Mutating a minibinder against a bacterial MaoC-like protein

The target is a bacterial MaoC-like domain-containing protein, possibly a single domain of it.

Target sequence: MICFEDIVIGECMTSSAIVVDRDELVDFAERWDPLPIHVNGEVAASRGGPTAPGVFILALKQRLIHELPEHAVIASFGYDEVRFHHPLRPGDEVRLRFEYVDTRRSSSKPDRGIVTVRLSLVRNEDEVVMSHLDTILVRRRFPLG

Starting minibinder: GELLPRLSLDEANELRREIRARLAQAKSADEAAAIFRALVARVRGATKSIDVEDLGDGRVAVRFRARYPLTTEGKPIEITFANFIYPADDLSQ

Nothing here was measured: every structure and every outcome is a computed prediction.

Round 1. The mutation R20A, in the binder's first helix, scored far below the starting design, which remained the reference. The arginine had formed a salt bridge with target E11, donated a hydrogen bond to the backbone of target D6 and rested against target V8. With alanine, the binder could not be placed on the target with any confidence. A methyl group has neither the reach nor the charge for these interactions, which suggests that this side chain was an anchor.

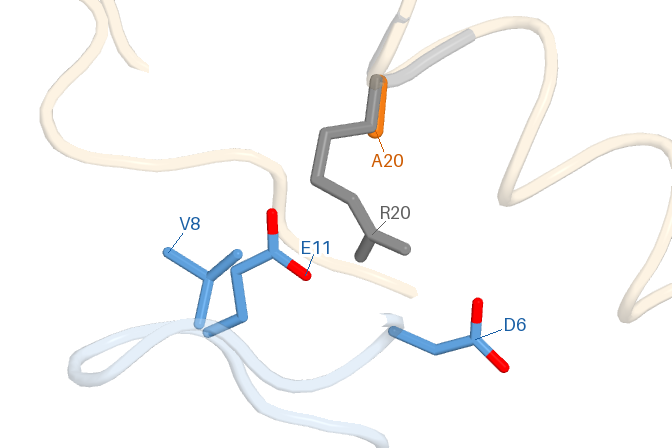
R20A overlaid on the earlier design's pose near target D6, V8 and E11, with the old side chain gray, the new one orange and target residues blue. Each close-up shows one of several predicted models, with close polar atoms joined by dashes; the discussion ignores those that don't recur across predictions.

Round 2. A82P, in a binder loop, scored above the reference and replaced it. Alanine had only grazed target G10 and E11, whereas proline settled against both and against target V8. Its ring probably filled the space better, and may have stiffened the loop. Elsewhere, binder R16 came to lie against target E11, while binder L9 lost touch with target L68 and binder R17 with target D6.

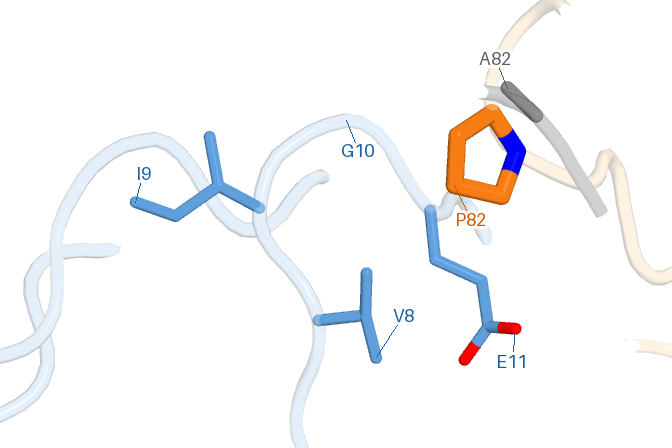
A82P with target V8, I9, G10 and E11.

Round 3. With E73D, the design scored about level with the reference, and the mutation was not kept. Neither acid made a lasting contact with the target from this binder loop, so shortening the side chain while keeping its charge apparently disturbed little.

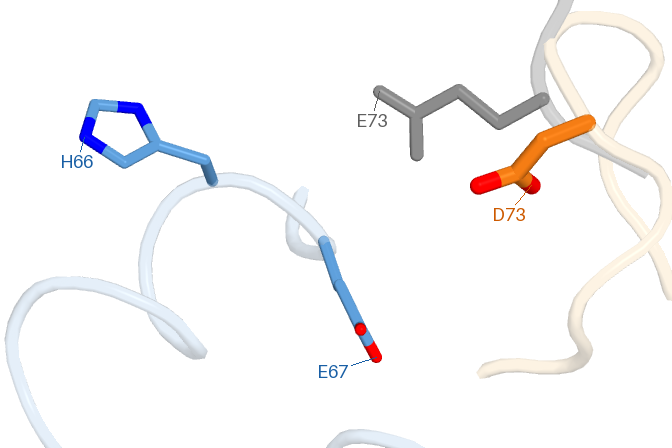
E73D with target H66 and E67.

Round 4. P76A, in the binder's third strand, scored far above the reference and was carried forward. Proline had a backbone hydrogen bond to target S16; alanine kept that and added a backbone-to-backbone bond with the same residue. Proline lacks an amide hydrogen, so replacing it plausibly let the strand pair more fully with the target. In the first helix, binder L9 gained contact with target E67 and L68, and binder N13 with target I2, although binder D10 lost a hydrogen bond to the backbone of target M1.

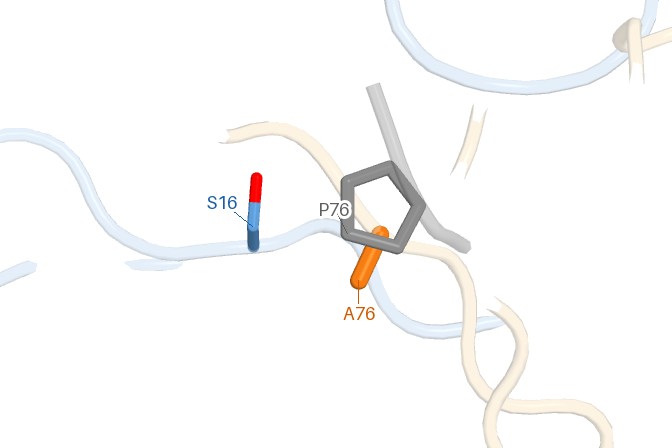
P76A with target S16.

Round 5. Together, E78L and P82E scored far below the reference, and both were dropped. In the binder's third strand, L78 preserved the backbone pairing with target T14 and added side-chain contact there. In the loop, E82 touched target G10 but gave up proline's contacts with target V8 and E11. Losing that fit and bringing an acid near target E11 could explain the fall, but the cost cannot be assigned to either mutation alone.

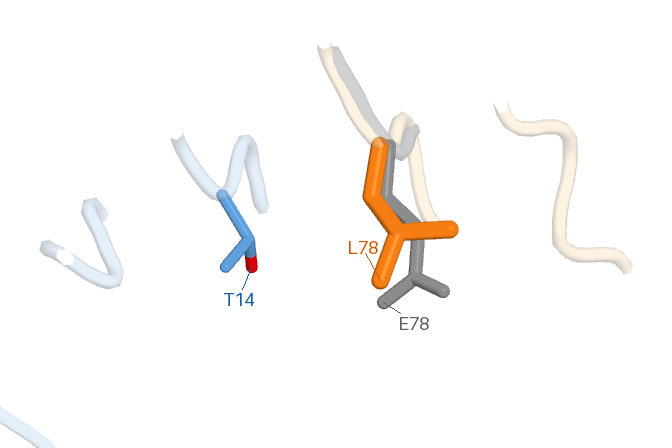
E78L with target T14.

Round 6. I79L, also in the third strand, scored far below the reference and was discarded. Both side chains lay against target M13, so the contacts do not explain the result. One possibility is that isoleucine, which branches at its beta carbon, suited the strand's shape better than leucine did.

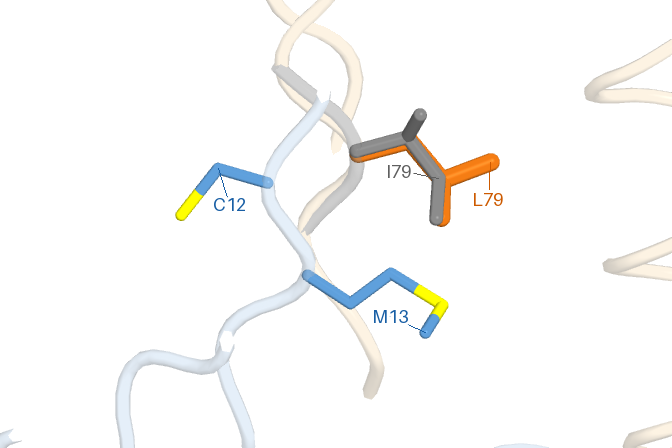
I79L with target C12 and M13.

Round 7. A38E, in the binder's second helix, scored much the same as the reference and was set aside. Neither residue engaged the target in any sustained way, and the position seemed too remote for an added charge to matter.

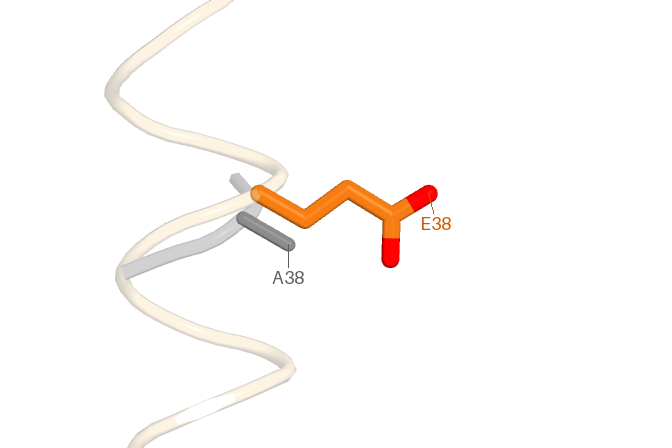
A38E, with no target residue near enough to be drawn.

Round 8. The design carrying A76Q scored on a par with the reference, so alanine stayed. Glutamine retained the backbone hydrogen bonds to target S16 and also laid its side chain against that residue. The extra contact brought no evident benefit, supporting the idea that this strand position mainly needed a backbone able to pair.

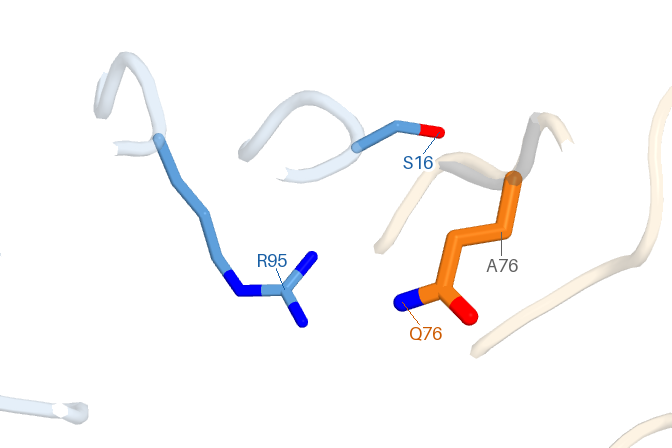
A76Q with target S16 and R95.

Round 9. T80I scored about even with the reference and was not adopted. At this position in the third strand, both residues paired with the backbone of target C12 and leaned against that cysteine. Both are beta-branched, and threonine's hydroxyl group appeared to be dispensable.

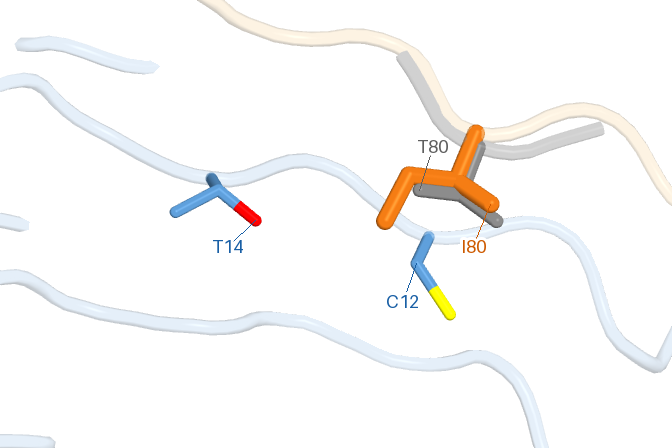
T80I with target C12 and T14.

Round 10. R17L and A76T, made together, scored above the reference, and this design became the new one. In the first helix, R17 had by now formed a salt bridge with target D6, but it also sat near the like charge of target R141. Leucine stayed against D6 with neither electrostatic interaction. In the strand, T76 kept the backbone pairing with target S16 but lost the other hydrogen bond to it, while binder R67 gained one to the backbone of target S15. Relief of repulsion and threonine's preference for strands are both plausible causes, and this round could not separate them.

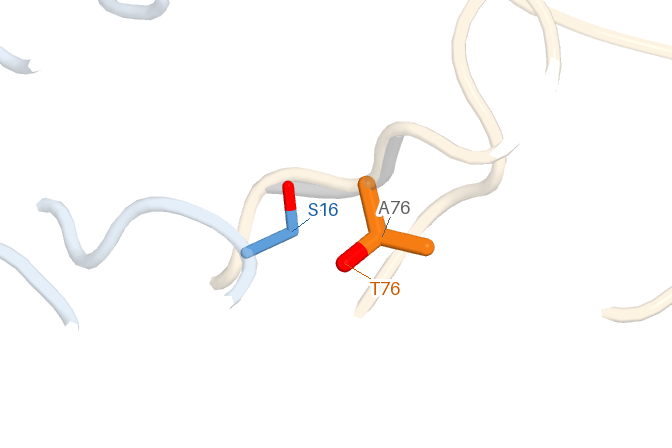
A76T with target S16.

Round 11. N13L, in the first helix, scored below the reference and was not retained. Leucine touched target I2 and P69 just as asparagine had, and binder T76 regained a hydrogen bond to target S16. However, binder L9 came away from target E67 and L68, and binder L17 from target D6. The larger side chain may have nudged the helix out of position, even though its immediate partners were nonpolar.

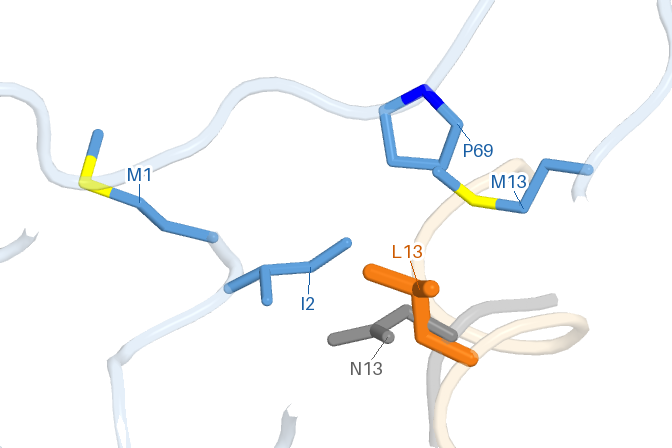
N13L with target M1, I2, M13 and P69.

Round 12. After F81M, the design scored roughly level with the reference, which stood. Phenylalanine and methionine alike only brushed target G10 and E11 from this binder loop, so the aromatic ring seemed to offer the interface nothing special.

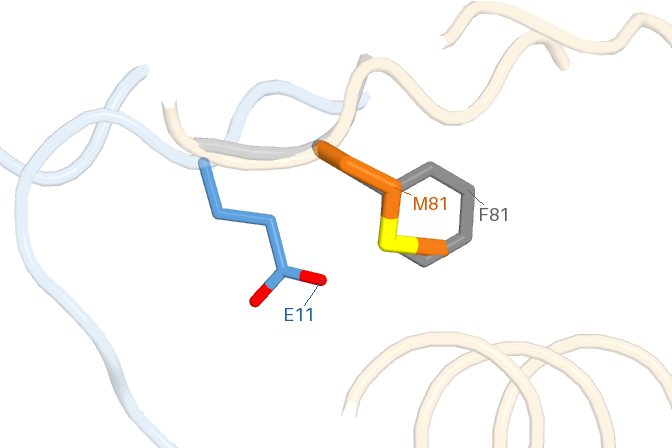
F81M with target E11.

Round 13. R67H, in the binder's second strand, scored neither clearly above nor below the reference and was left out. Arginine had donated a hydrogen bond to the backbone of target S15 while lying close to the positive target R95. Histidine made no persistent contact, and binder T76 picked up a hydrogen bond to target S16. The lost bond and the relieved repulsion may have offset each other, or neither may have mattered much.

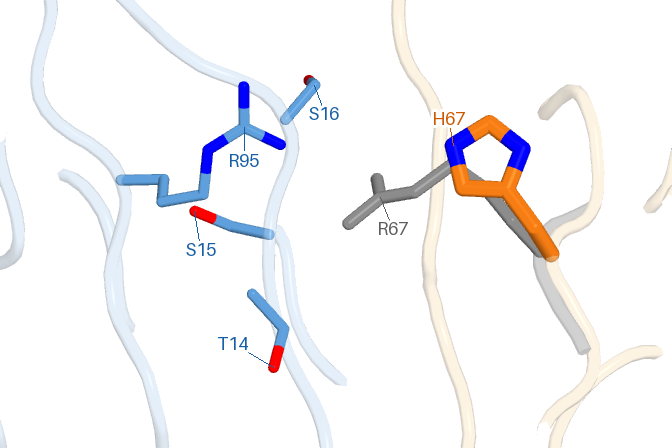
R67H with target T14, S15, S16 and R95.

Round 14. The loop mutation L70G scored far below the reference and was rejected. Leucine had made only glancing contact with target E67, and glycine made no steady contact at all; binder R67 also lost its bond to target S15. These changes seem too small for such a drop. Leucine may instead have supported the loop leading into the third strand, which glycine would leave more flexible.

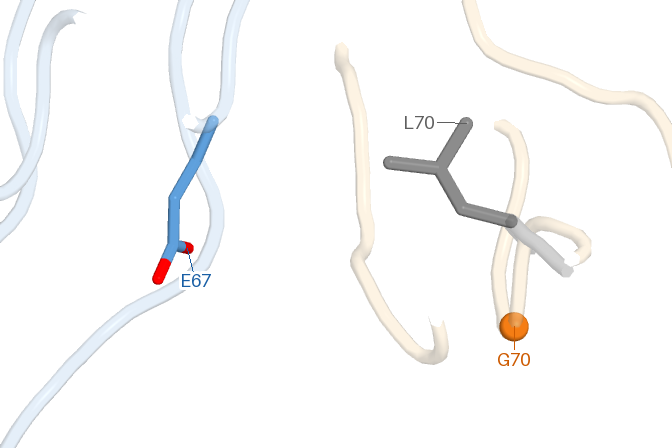
L70G with target E67.

Round 15. I77V, in the third strand, scored about the same as the reference, and isoleucine was retained. It had nestled against target L68 and P69, whereas the shorter valine only skimmed those residues and target T14. Binder T76 again gained a hydrogen bond to target S16. Keeping a nonpolar, beta-branched side chain may have been enough here.

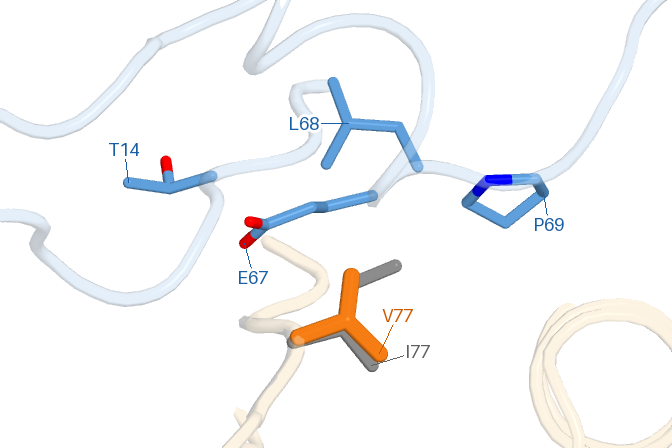
I77V with target T14, E67, L68 and P69.

Round 16. R20K scored on a level with the reference and was not taken forward. Lysine reproduced arginine's salt bridge with target E11, its hydrogen bond to the backbone of target D6 and its contact with target V8. It also lay against E11, a contact that binder R16 lost. Read alongside round 1, this suggests that the site needed a long, positively charged side chain, and that either would serve.

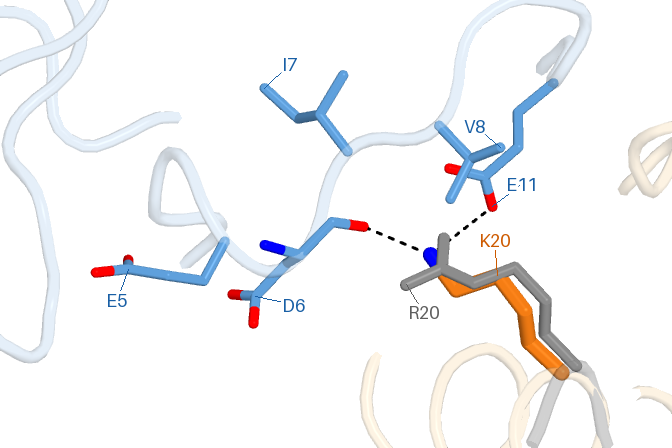
R20K with target E5, D6, I7, V8 and E11.

Round 17. The pair L17R and T80D scored below the reference, and neither was kept. Binder R17 recovered both its salt bridge with target D6 and its unfavorable proximity to target R141. Binder D80 maintained the backbone pairing and side-chain contact with target C12. Around it, binder R63 and R67 lost hydrogen bonds to the backbones of target G10 and S15, respectively, and binder P82 shifted from target V8 toward G10. Aspartate's poor strand propensity, the restored repulsion or both could have been responsible.

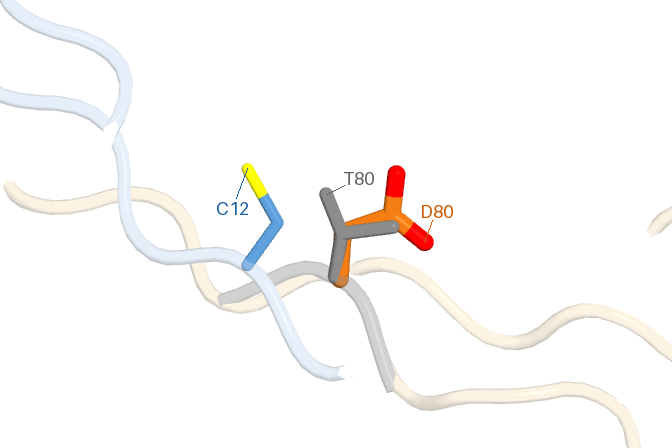
T80D with target C12.

Round 18. Combining L9I with L17F in the first helix scored below the reference, which was left unchanged. Binder L9 had spanned target E67, L68 and P69, but isoleucine reached only P69. Phenylalanine rested on target D6 as leucine had, while binder R16 lost its hydrogen bond to the D6 backbone. Reduced coverage at position 9 is a reasonable explanation, though the bulkier ring at 17 may have contributed.

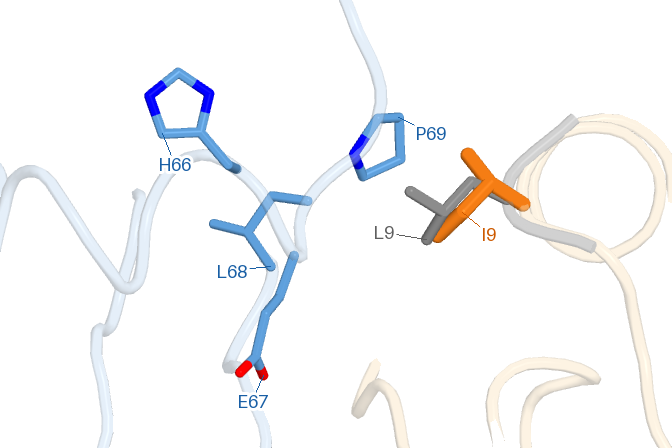
L9I with target H66, E67, L68 and P69.

Round 19. R16K with R67Q scored about even with the reference and did not displace it. Binder K16 kept the salt bridge and close contact with target E11, but not the hydrogen bond to the D6 backbone. Binder Q67, like histidine earlier, had no stable partner on the target, and binder T76 once more gained a bond to target S16. Preserving the charge at 16 may have been sufficient, although opposing effects of the two mutations cannot be excluded.

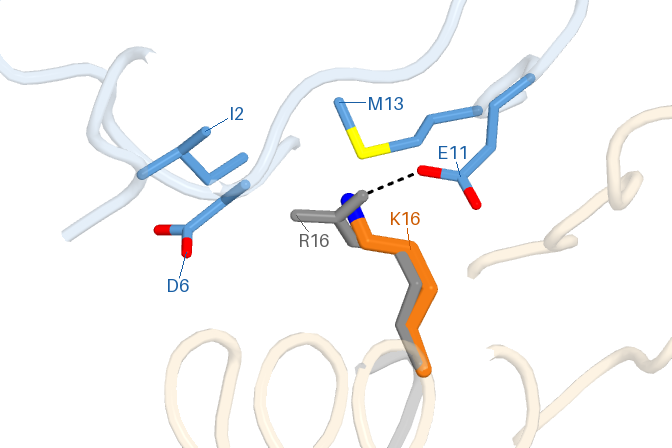
R16K with target I2, D6, E11 and M13.

The best design overall came from round 10 and differed from the start by R17L, P76T and A82P. It scored far above the starting design, and its interface was predicted with confidence.

Final sequence: GELLPRLSLDEANELRLEIRARLAQAKSADEAAAIFRALVARVRGATKSIDVEDLGDGRVAVRFRARYPLTTEGKTIEITFPNFIYPADDLSQ

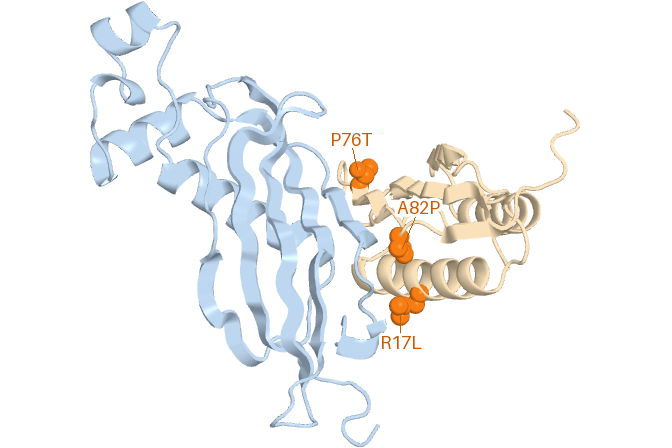
The final complex, with the target pale blue, the binder pale orange and the side chains that differ from the start shown as orange spheres.

The predictions favor a binder strand that pairs with the target's backbone, with binder positions 76, 78 and 80 meeting target S16, T14 and C12. At 76, alanine, glutamine and threonine all served, and proline is the residue to avoid. Position 80 accepted threonine or isoleucine, while aspartate remains suspect from a paired mutation. Between these positions, the predictions favor nonpolar, beta-branched side chains: isoleucine or valine at 77 near target L68 and P69, and isoleucine rather than leucine at 79 against target M13.

On the binder's first helix, they favor long, positive side chains at 16 and 20 facing target E11, and strongly disfavor alanine at 20. Asparagine was preferred to leucine at 13. The evidence for leucine at 9, across target E67 to P69, and at 17, beside target D6 and near R141, is weaker because it came from paired mutations.

In the binder's loops, the predictions favor proline at 82 against target V8 and E11, and leucine over glycine at 70 despite its slight contact. Binder K75 formed a salt bridge with target E67 but was never varied. The substitutions tried at binder positions 38, 67, 73 and 81 made little predicted difference.